User: How does this nanobody sit on its target, a bacterial acyl carrier protein?

Target: MTTANVEQKVKNIIADQLGVGEDEIKITSSFIEDLGADSLDIVELVMAMEEEFEVEIPDEEAENIKTVQDAVNYITTHKK

Starting nanobody: EVQLVESGGGLVQPGGSLRLSCAASGRTDGVEMYGWFRQAPGKGRELVASIRVDTGRTYYPDSVEGRFTISRDNAKRMVYLQMNSLRAEDTAVYYCAAVELLSPYGRLTYWGQGTQVTVSS

Predicted complex (target, then binder):
Amino acid sequence: MTTANVEQKVKNIIADQLGVGEDEIKITSSFIEDLGADSLDIVELVMAMEEEFEVEIPDEEAENIKTVQDAVNYITTHKK
Amino acid sequence: EVQLVESGGGLVQPGGSLRLSCAASGRTDGVEMYGWFRQAPGKGRELVASIRVDTGRTYYPDSVEGRFTISRDNAKRMVYLQMNSLRAEDTAVYYCAAVELLSPYGRLTYWGQGTQVTVSS
């Protein structure tokens, strides 16, 4: 799966979970500051990404996922 | 510290139902979300249901949507998973989890020991 494919799927999950338009989501967007997520939204986003990409995101790694770019980076380096 | 103890697993035929229970004890007043995960042999642990403490809002992945239901009994400090229309692929160890928020992005997840569910004819 390519980085662009991962990015698109991550944006789809974010749009679905947070109720924001996909056109409002930038790779640099902060979940809390730019996209209006609360902390539980982020917990749910991480869980949804683990399920979609079949990756494990331990608590200590999850706290570093603050932007869309952070999520894409983690997934592209840990998928499979 | 939060302790979680699962029960209710067992052997069931395809199409059958089971209800899993999770007893929460310890300092549970900080828990913001409970969930059920499962892990089949040779596979990673996957979420099958979650529930927010404050709103009661639930989440289910597509694989169990419409078949599994998470619920809570606050007074008894219990979390339940009702599993209906069970299939062989639901065979796994099921874990209860509790999530405490440490910061806007930080969390601490507590896990139970797991209860085996086997769906076999």
């Amino acid at each position: 799966m390519t980085t662009a494919n991962v990015e698109q799927k991550v944006k789809n999950i974010i749009a679905d979970q947070l109720g924001v338009g996909e056109d409002e989501i930038k790779i640099t967007s902060s979940f809390i500051e730019d996209l209006g997520a609360d902390s539980l939204d982020i917990v749910e986003l991480v869980m949804a990404m683990e399920e979609e990409f079949e990756v494990e995101i331990p608590d200590e790694e999850a706290e570093n996922i603050k932007t869309v770019q952070d999520a894409v980076n983690y997934i592209t380096t840990h998928k499979k | 510290e939060v302790q979680l103890v699962e029960s209710g697993g067992g052997l069931v035929q395809p199409g059958g139902s089971l209800r899993l229970s999770c007893a929460a004890s310890g300092r549970t007043d900080g828990v913001e979300m409970y969930g059920w995960f499962r892990q089949a042999p040779g596979k990673g642990r996957e979420l099958v249901a979650s529930i927010r403490v404050d709103t009661g809002r639930t989440y289910y992945p597509d694989s169990v949507e419409g078949r599994f239901t998470i619920s809570r009994d606050n007074a008894k400090r219990m979390v339940y998973l009702q599993m209906n229309s069970l299939r062989a692929e639901d065979t796994a160890v099921y874990y209860c989890a509790a999530v405490e928020l440490l910061s806007p992005y930080g969390r601490l997840t507590y896990w139970g020991q797991g209860t085996q569910v086997t769906v076999s004819s």

Reply: All structures and binding outcomes here come from computational prediction, not measurement. Numbering runs sequentially along each chain, without an antibody scheme.

The nanobody covers a largely helical surface where hydrophobic residues lie among acidic ones. Its M33 in CDR1 and framework F37 and L47 gather around target M47. In CDR2, R52 and R57 form salt bridges with target D41 and E44, while CDR3 stretches from target S39 and V43 to D59 and K66.

User: What does S50Y do in CDR2?

Reply: Binder S50 has no lasting contact with the target. With tyrosine, the modelled interaction gets much stronger, and this variant becomes the parent, the design to beat. Y50 hydrogen-bonds to target E44 and lies against M47, probably filling space serine cannot reach. Binder Y59 also gains a hydrogen bond to target E51, although the salt bridges to target D38 and D41 disappear.

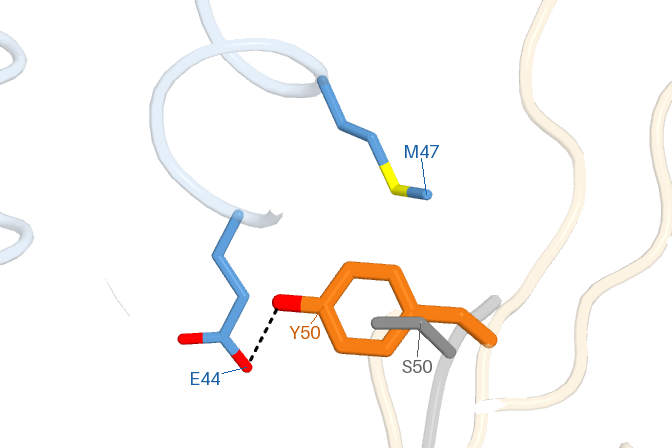
S50Y beside target E44 and M47, with the old side chain gray, the new one orange and target residues blue. The close-ups each come from a single predicted structure, whose polar contacts are dashed; the text goes by what most predictions agree on, which may be fewer bonds.

User: What about R52M/T109Y?

Reply: Binder R52 touches target L40 and pairs with E44, while T109 in CDR3 hydrogen-bonds to target D59 through backbone and side chain. The modelled interaction becomes far weaker. No reliable pose emerges, and neither mutation can be blamed individually.

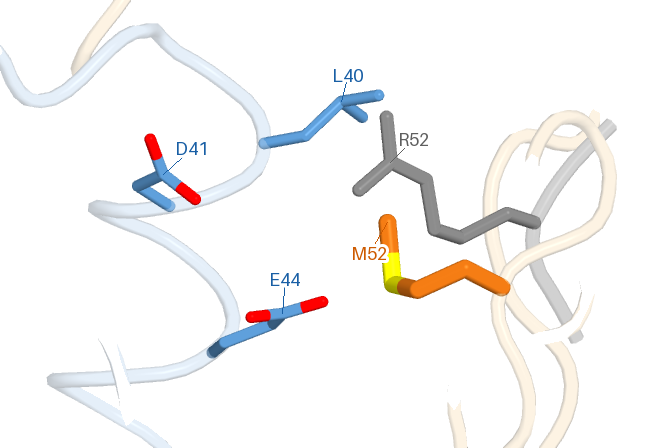
R52M near target L40, D41 and E44.

User: And R52I alone?

Reply: This replaces the same arginine beside target L40 and E44. The modelled interaction strengthens, so R52I joins the parent. Isoleucine keeps the L40 contact without the salt bridge, suggesting that a compact hydrophobic group suits this leucine neighbour better than a long charged one.

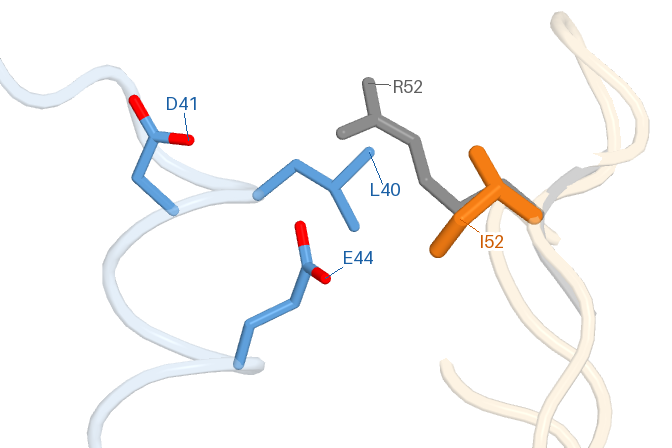
R52I with target L40, D41 and E44.

User: How does E32H/V99F fare?

Reply: Binder E32 in CDR1 has no steady partner by now, and V99 in CDR3 rests against target V43. Together the mutations greatly weaken the modelled interaction. H32 finds no partner either, while F99 meets target M47 instead of V43. The ring may be too bulky, but its effect is not isolated.

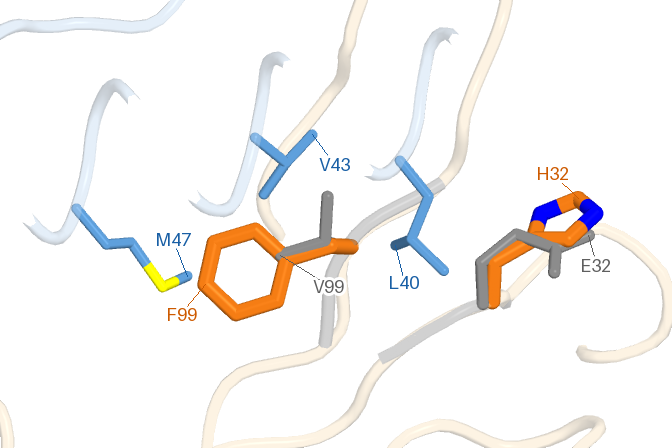
E32H/V99F with target L40, V43 and M47.

User: What happens with Y50E?

Reply: Binder Y50 bonds to target E44 and leans on M47. Glutamate leaves the modelled interaction much weaker. It loses M47 and puts a negative charge beside E44, which likely repels it. Binder Y59 also lets go of target E51.

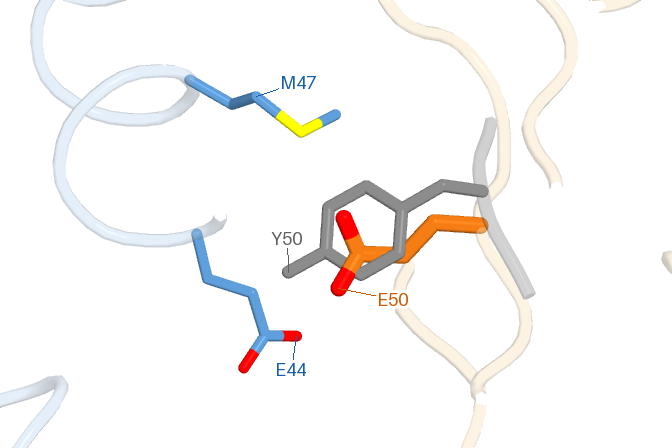
Y50E next to target E44 and M47.

User: And Y105F, in CDR3?

Reply: Binder Y105 nestles among target I32, I42, E63 and K66, hydrogen-bonding to S30, E33 and the backbone of I32 and K66. The modelled interaction weakens sharply. Phenylalanine retains most of the packing but none of those bonds, so the hydroxyl appears to anchor the ring.

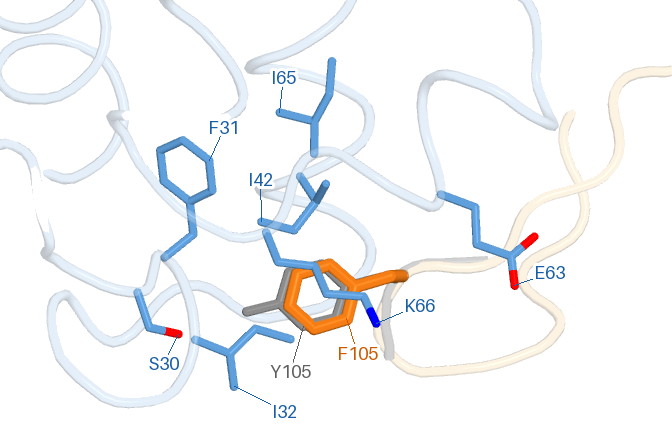
Y105F among target S30, I32, I42, E63 and K66.

User: What about its neighbour, with P104G?

Reply: Binder P104 hydrogen-bonds to target S39 through its backbone. The modelled interaction is essentially unchanged, and the parent stays. Glycine keeps that bond, which needs no particular side chain, although binder S103 and Y105 each lose a hydrogen bond.

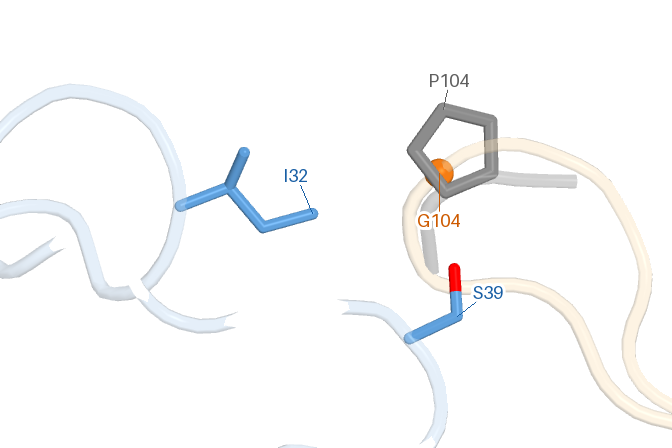
P104G near target I32 and S39.

User: What does Y59L do?

Reply: Binder Y59, in CDR2, touches and hydrogen-bonds to target E51. This variant's modelled interaction is far weaker. Leucine makes no steady contact, presumably because it is shorter and has no hydroxyl to offer the carboxylate.

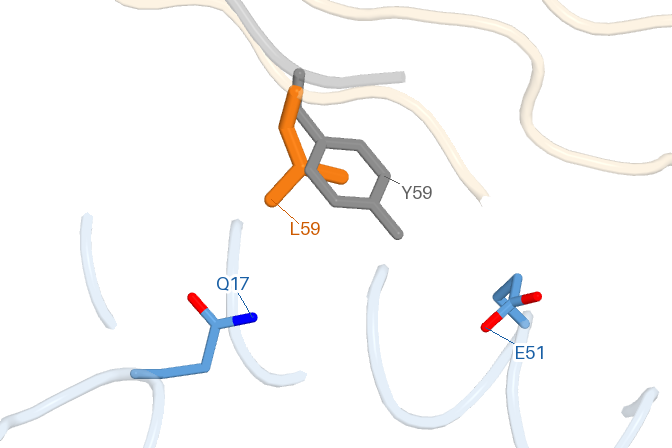
Y59L with target Q17 and E51.

User: How about T109I?

Reply: Binder T109 holds target D59 by both backbone and side chain. The modelled interaction gets much weaker. Isoleucine preserves only the backbone bond, which points to the threonine hydroxyl as important. Binder R107 gains a salt bridge to D59, evidently without compensating.

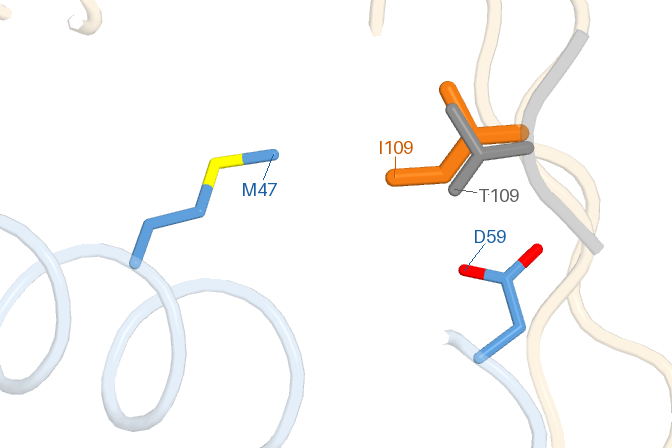
T109I with target M47 and D59.

User: And Y105N?

Reply: This swaps the tyrosine between target I32, I42, E63 and K66 for a small polar residue. A much weaker modelled interaction results. Asparagine touches only E63. Taken with Y105F, this suggests that the site needs ring and hydroxyl together.

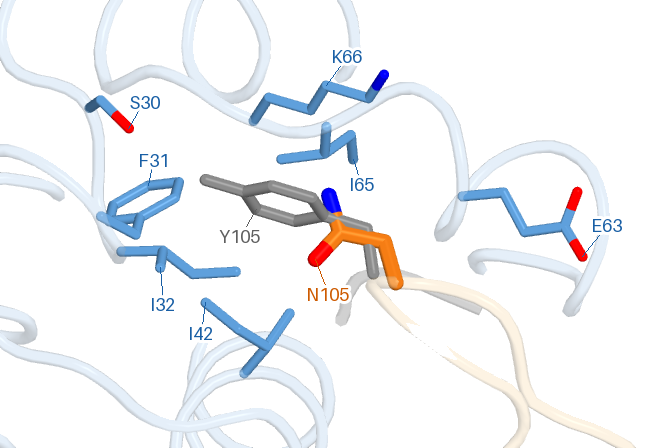
Y105N amid target S30, I32, I42, E63 and K66.

User: What comes of L101I/L108K?

Reply: In CDR3, binder L101 contacts target S39 and L40, and L108 only grazes target D59. The modelled interaction gets stronger, and both mutations enter the parent. I101 keeps just S39, and K108 still only brushes D59. Lysine may suit the acidic surroundings, but the contacts do not explain the gain or assign it to either mutation.

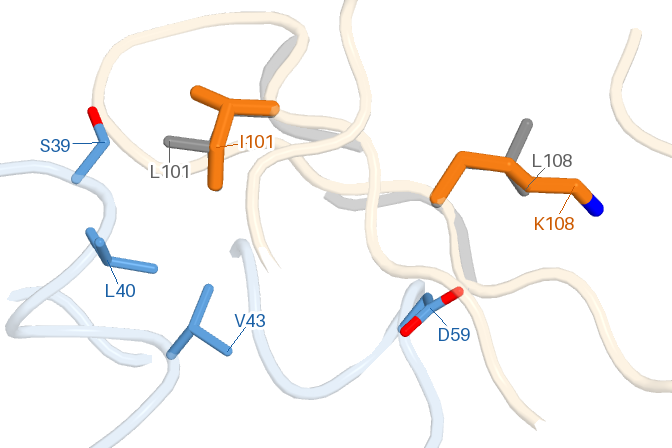
L101I/L108K with target S39, L40, V43 and D59.

User: What about R107L?

Reply: Binder R107 in CDR3 lies along target V43, D59 and A62. With leucine, the modelled interaction is greatly weakened. Only the D59 contact survives, and binder Y105 loses target E63. Arginine's length probably lets it span this patch, with a charge that suits the nearby acids.

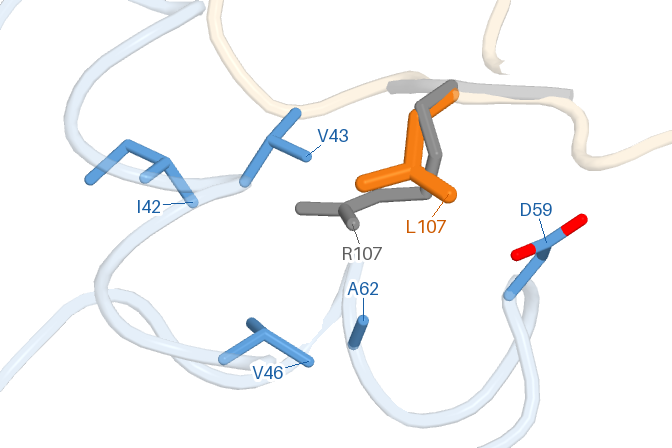
R107L near target V43, D59 and A62.

User: And R57N?

Reply: Binder R57 forms a salt bridge with target E44. The modelled interaction holds about level, and the parent keeps arginine. Asparagine has no steady contact, so the bridge seems dispensable, perhaps because binder Y50 already engages E44.

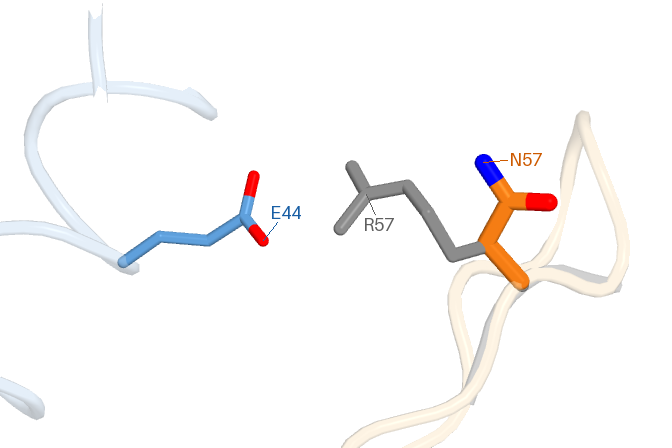
R57N beside target E44.

User: How does Y105K/G106P turn out?

Reply: Binder Y105 occupies its site by target I32 and K66, while G106 just skims target E63. The modelled interaction becomes much weaker, with no dependable pose. Losing tyrosine could suffice, given the earlier variants, but proline might also distort the loop.

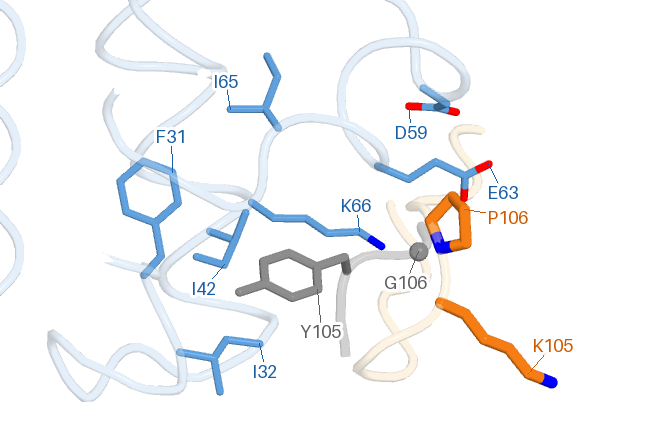
Y105K/G106P laid onto the parent's pose, near target I32, I42, E63 and K66.

User: What does P104V do?

Reply: Binder P104 contributes its backbone bond to target S39. Little changes in the modelled interaction, and valine is not adopted. That bond persists. Binder Y105 loses its bonds to target S30 and I32, so apparently not every tyrosine contact is essential.

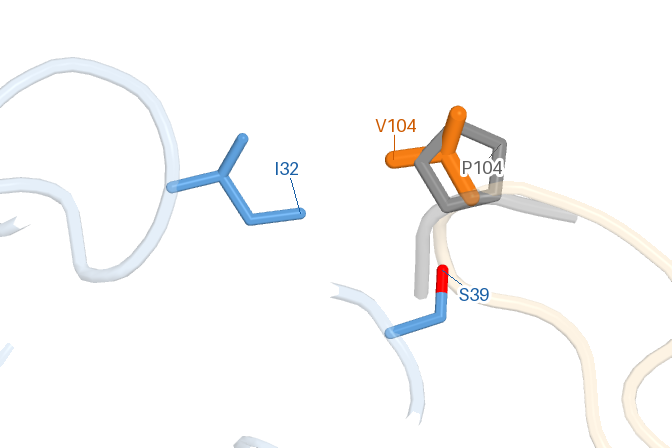
P104V near target I32 and S39.

User: And P104R?

Reply: The same proline, bonded to target S39, now gives way to a long charged residue. The modelled interaction stays about the same, as does the parent. Arginine keeps the backbone bond, touches target I32 and forms a salt bridge with E33. Binder Y105 again sheds contacts, possibly offsetting these additions.

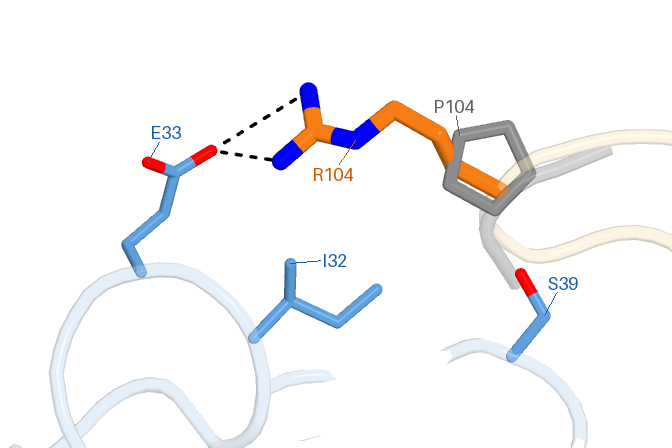
P104R with target I32, E33 and S39.

User: What about going back with Y50S?

Reply: Binder Y50 still engages target E44 and M47. Reverting it weakens the modelled interaction. Serine hardly reaches M47 and makes no bond to E44, supporting the idea that tyrosine bridges a gap.

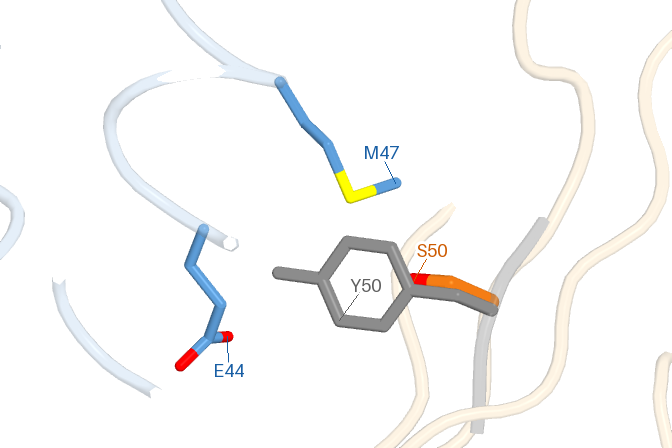
Y50S beside target E44 and M47.

User: And I101S/R107N?

Reply: Binder I101 touches target S39, and R107 spans target V43, D59 and A62. The modelled interaction is far weaker, and the prediction settles on no trustworthy pose. Shortening R107 is a plausible cause, given R107L, but the serine's share is unknown.

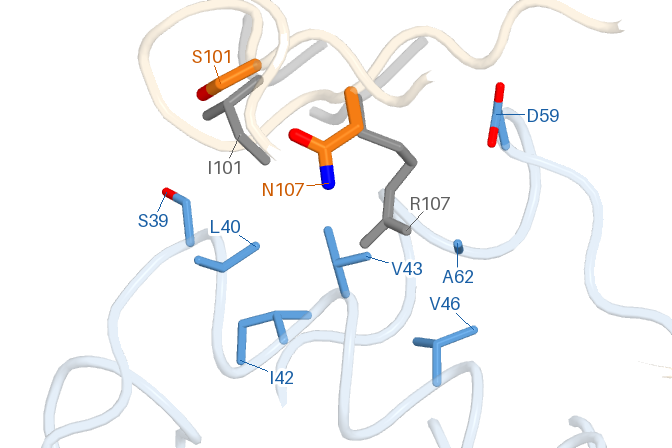
I101S/R107N laid onto the parent's pose, near target S39, V43, D59 and A62.

User: Which design comes out best overall?

Reply: The one carrying S50Y/R52I/L101I/L108K. Its modelled interaction is much stronger than the starting design's, and its interface is predicted with confidence.

Final nanobody: EVQLVESGGGLVQPGGSLRLSCAASGRTDGVEMYGWFRQAPGKGRELVAYIIVDTGRTYYPDSVEGRFTISRDNAKRMVYLQMNSLRAEDTAVYYCAAVEILSPYGRKTYWGQGTQVTVSS

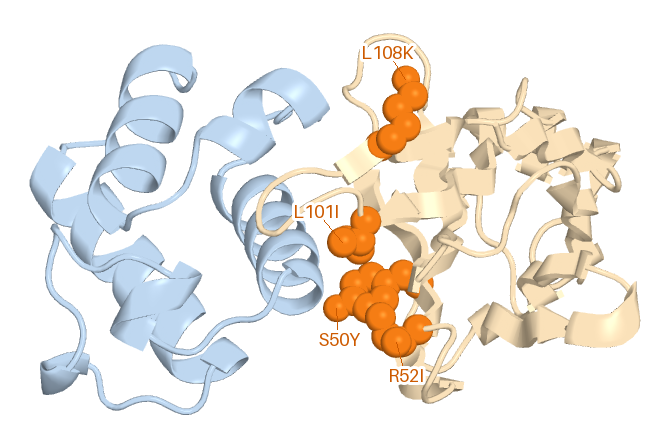
The final complex, with the target pale blue, the binder pale orange and the side chains that differ from the start as orange spheres.

User: So what does this target want from a binder?

Reply: The predictions favor side chains that combine packing with hydrogen bonding. Tyrosine suits binder position 50 against target E44 and M47, position 59 against target E51, and position 105 between target I32 and K66. They also favor threonine at 109 for target D59, a long arginine at 107 across target V43 and A62, and isoleucine at 52 beside target L40. Binder M33, F37 and V99 cover the hydrophobic V43 and M47 patch, while I101 and K108 are supported only as a pair.

Binder position 104 tolerates varied side chains, and 57 can give up its charge. Extra salt bridges do not reliably improve predicted binding, even on this acidic surface. The changes to avoid are placing an acid beside target E44, removing the hydroxyls at binder 59, 105 or 109, and shortening the side chains at 50 or 107.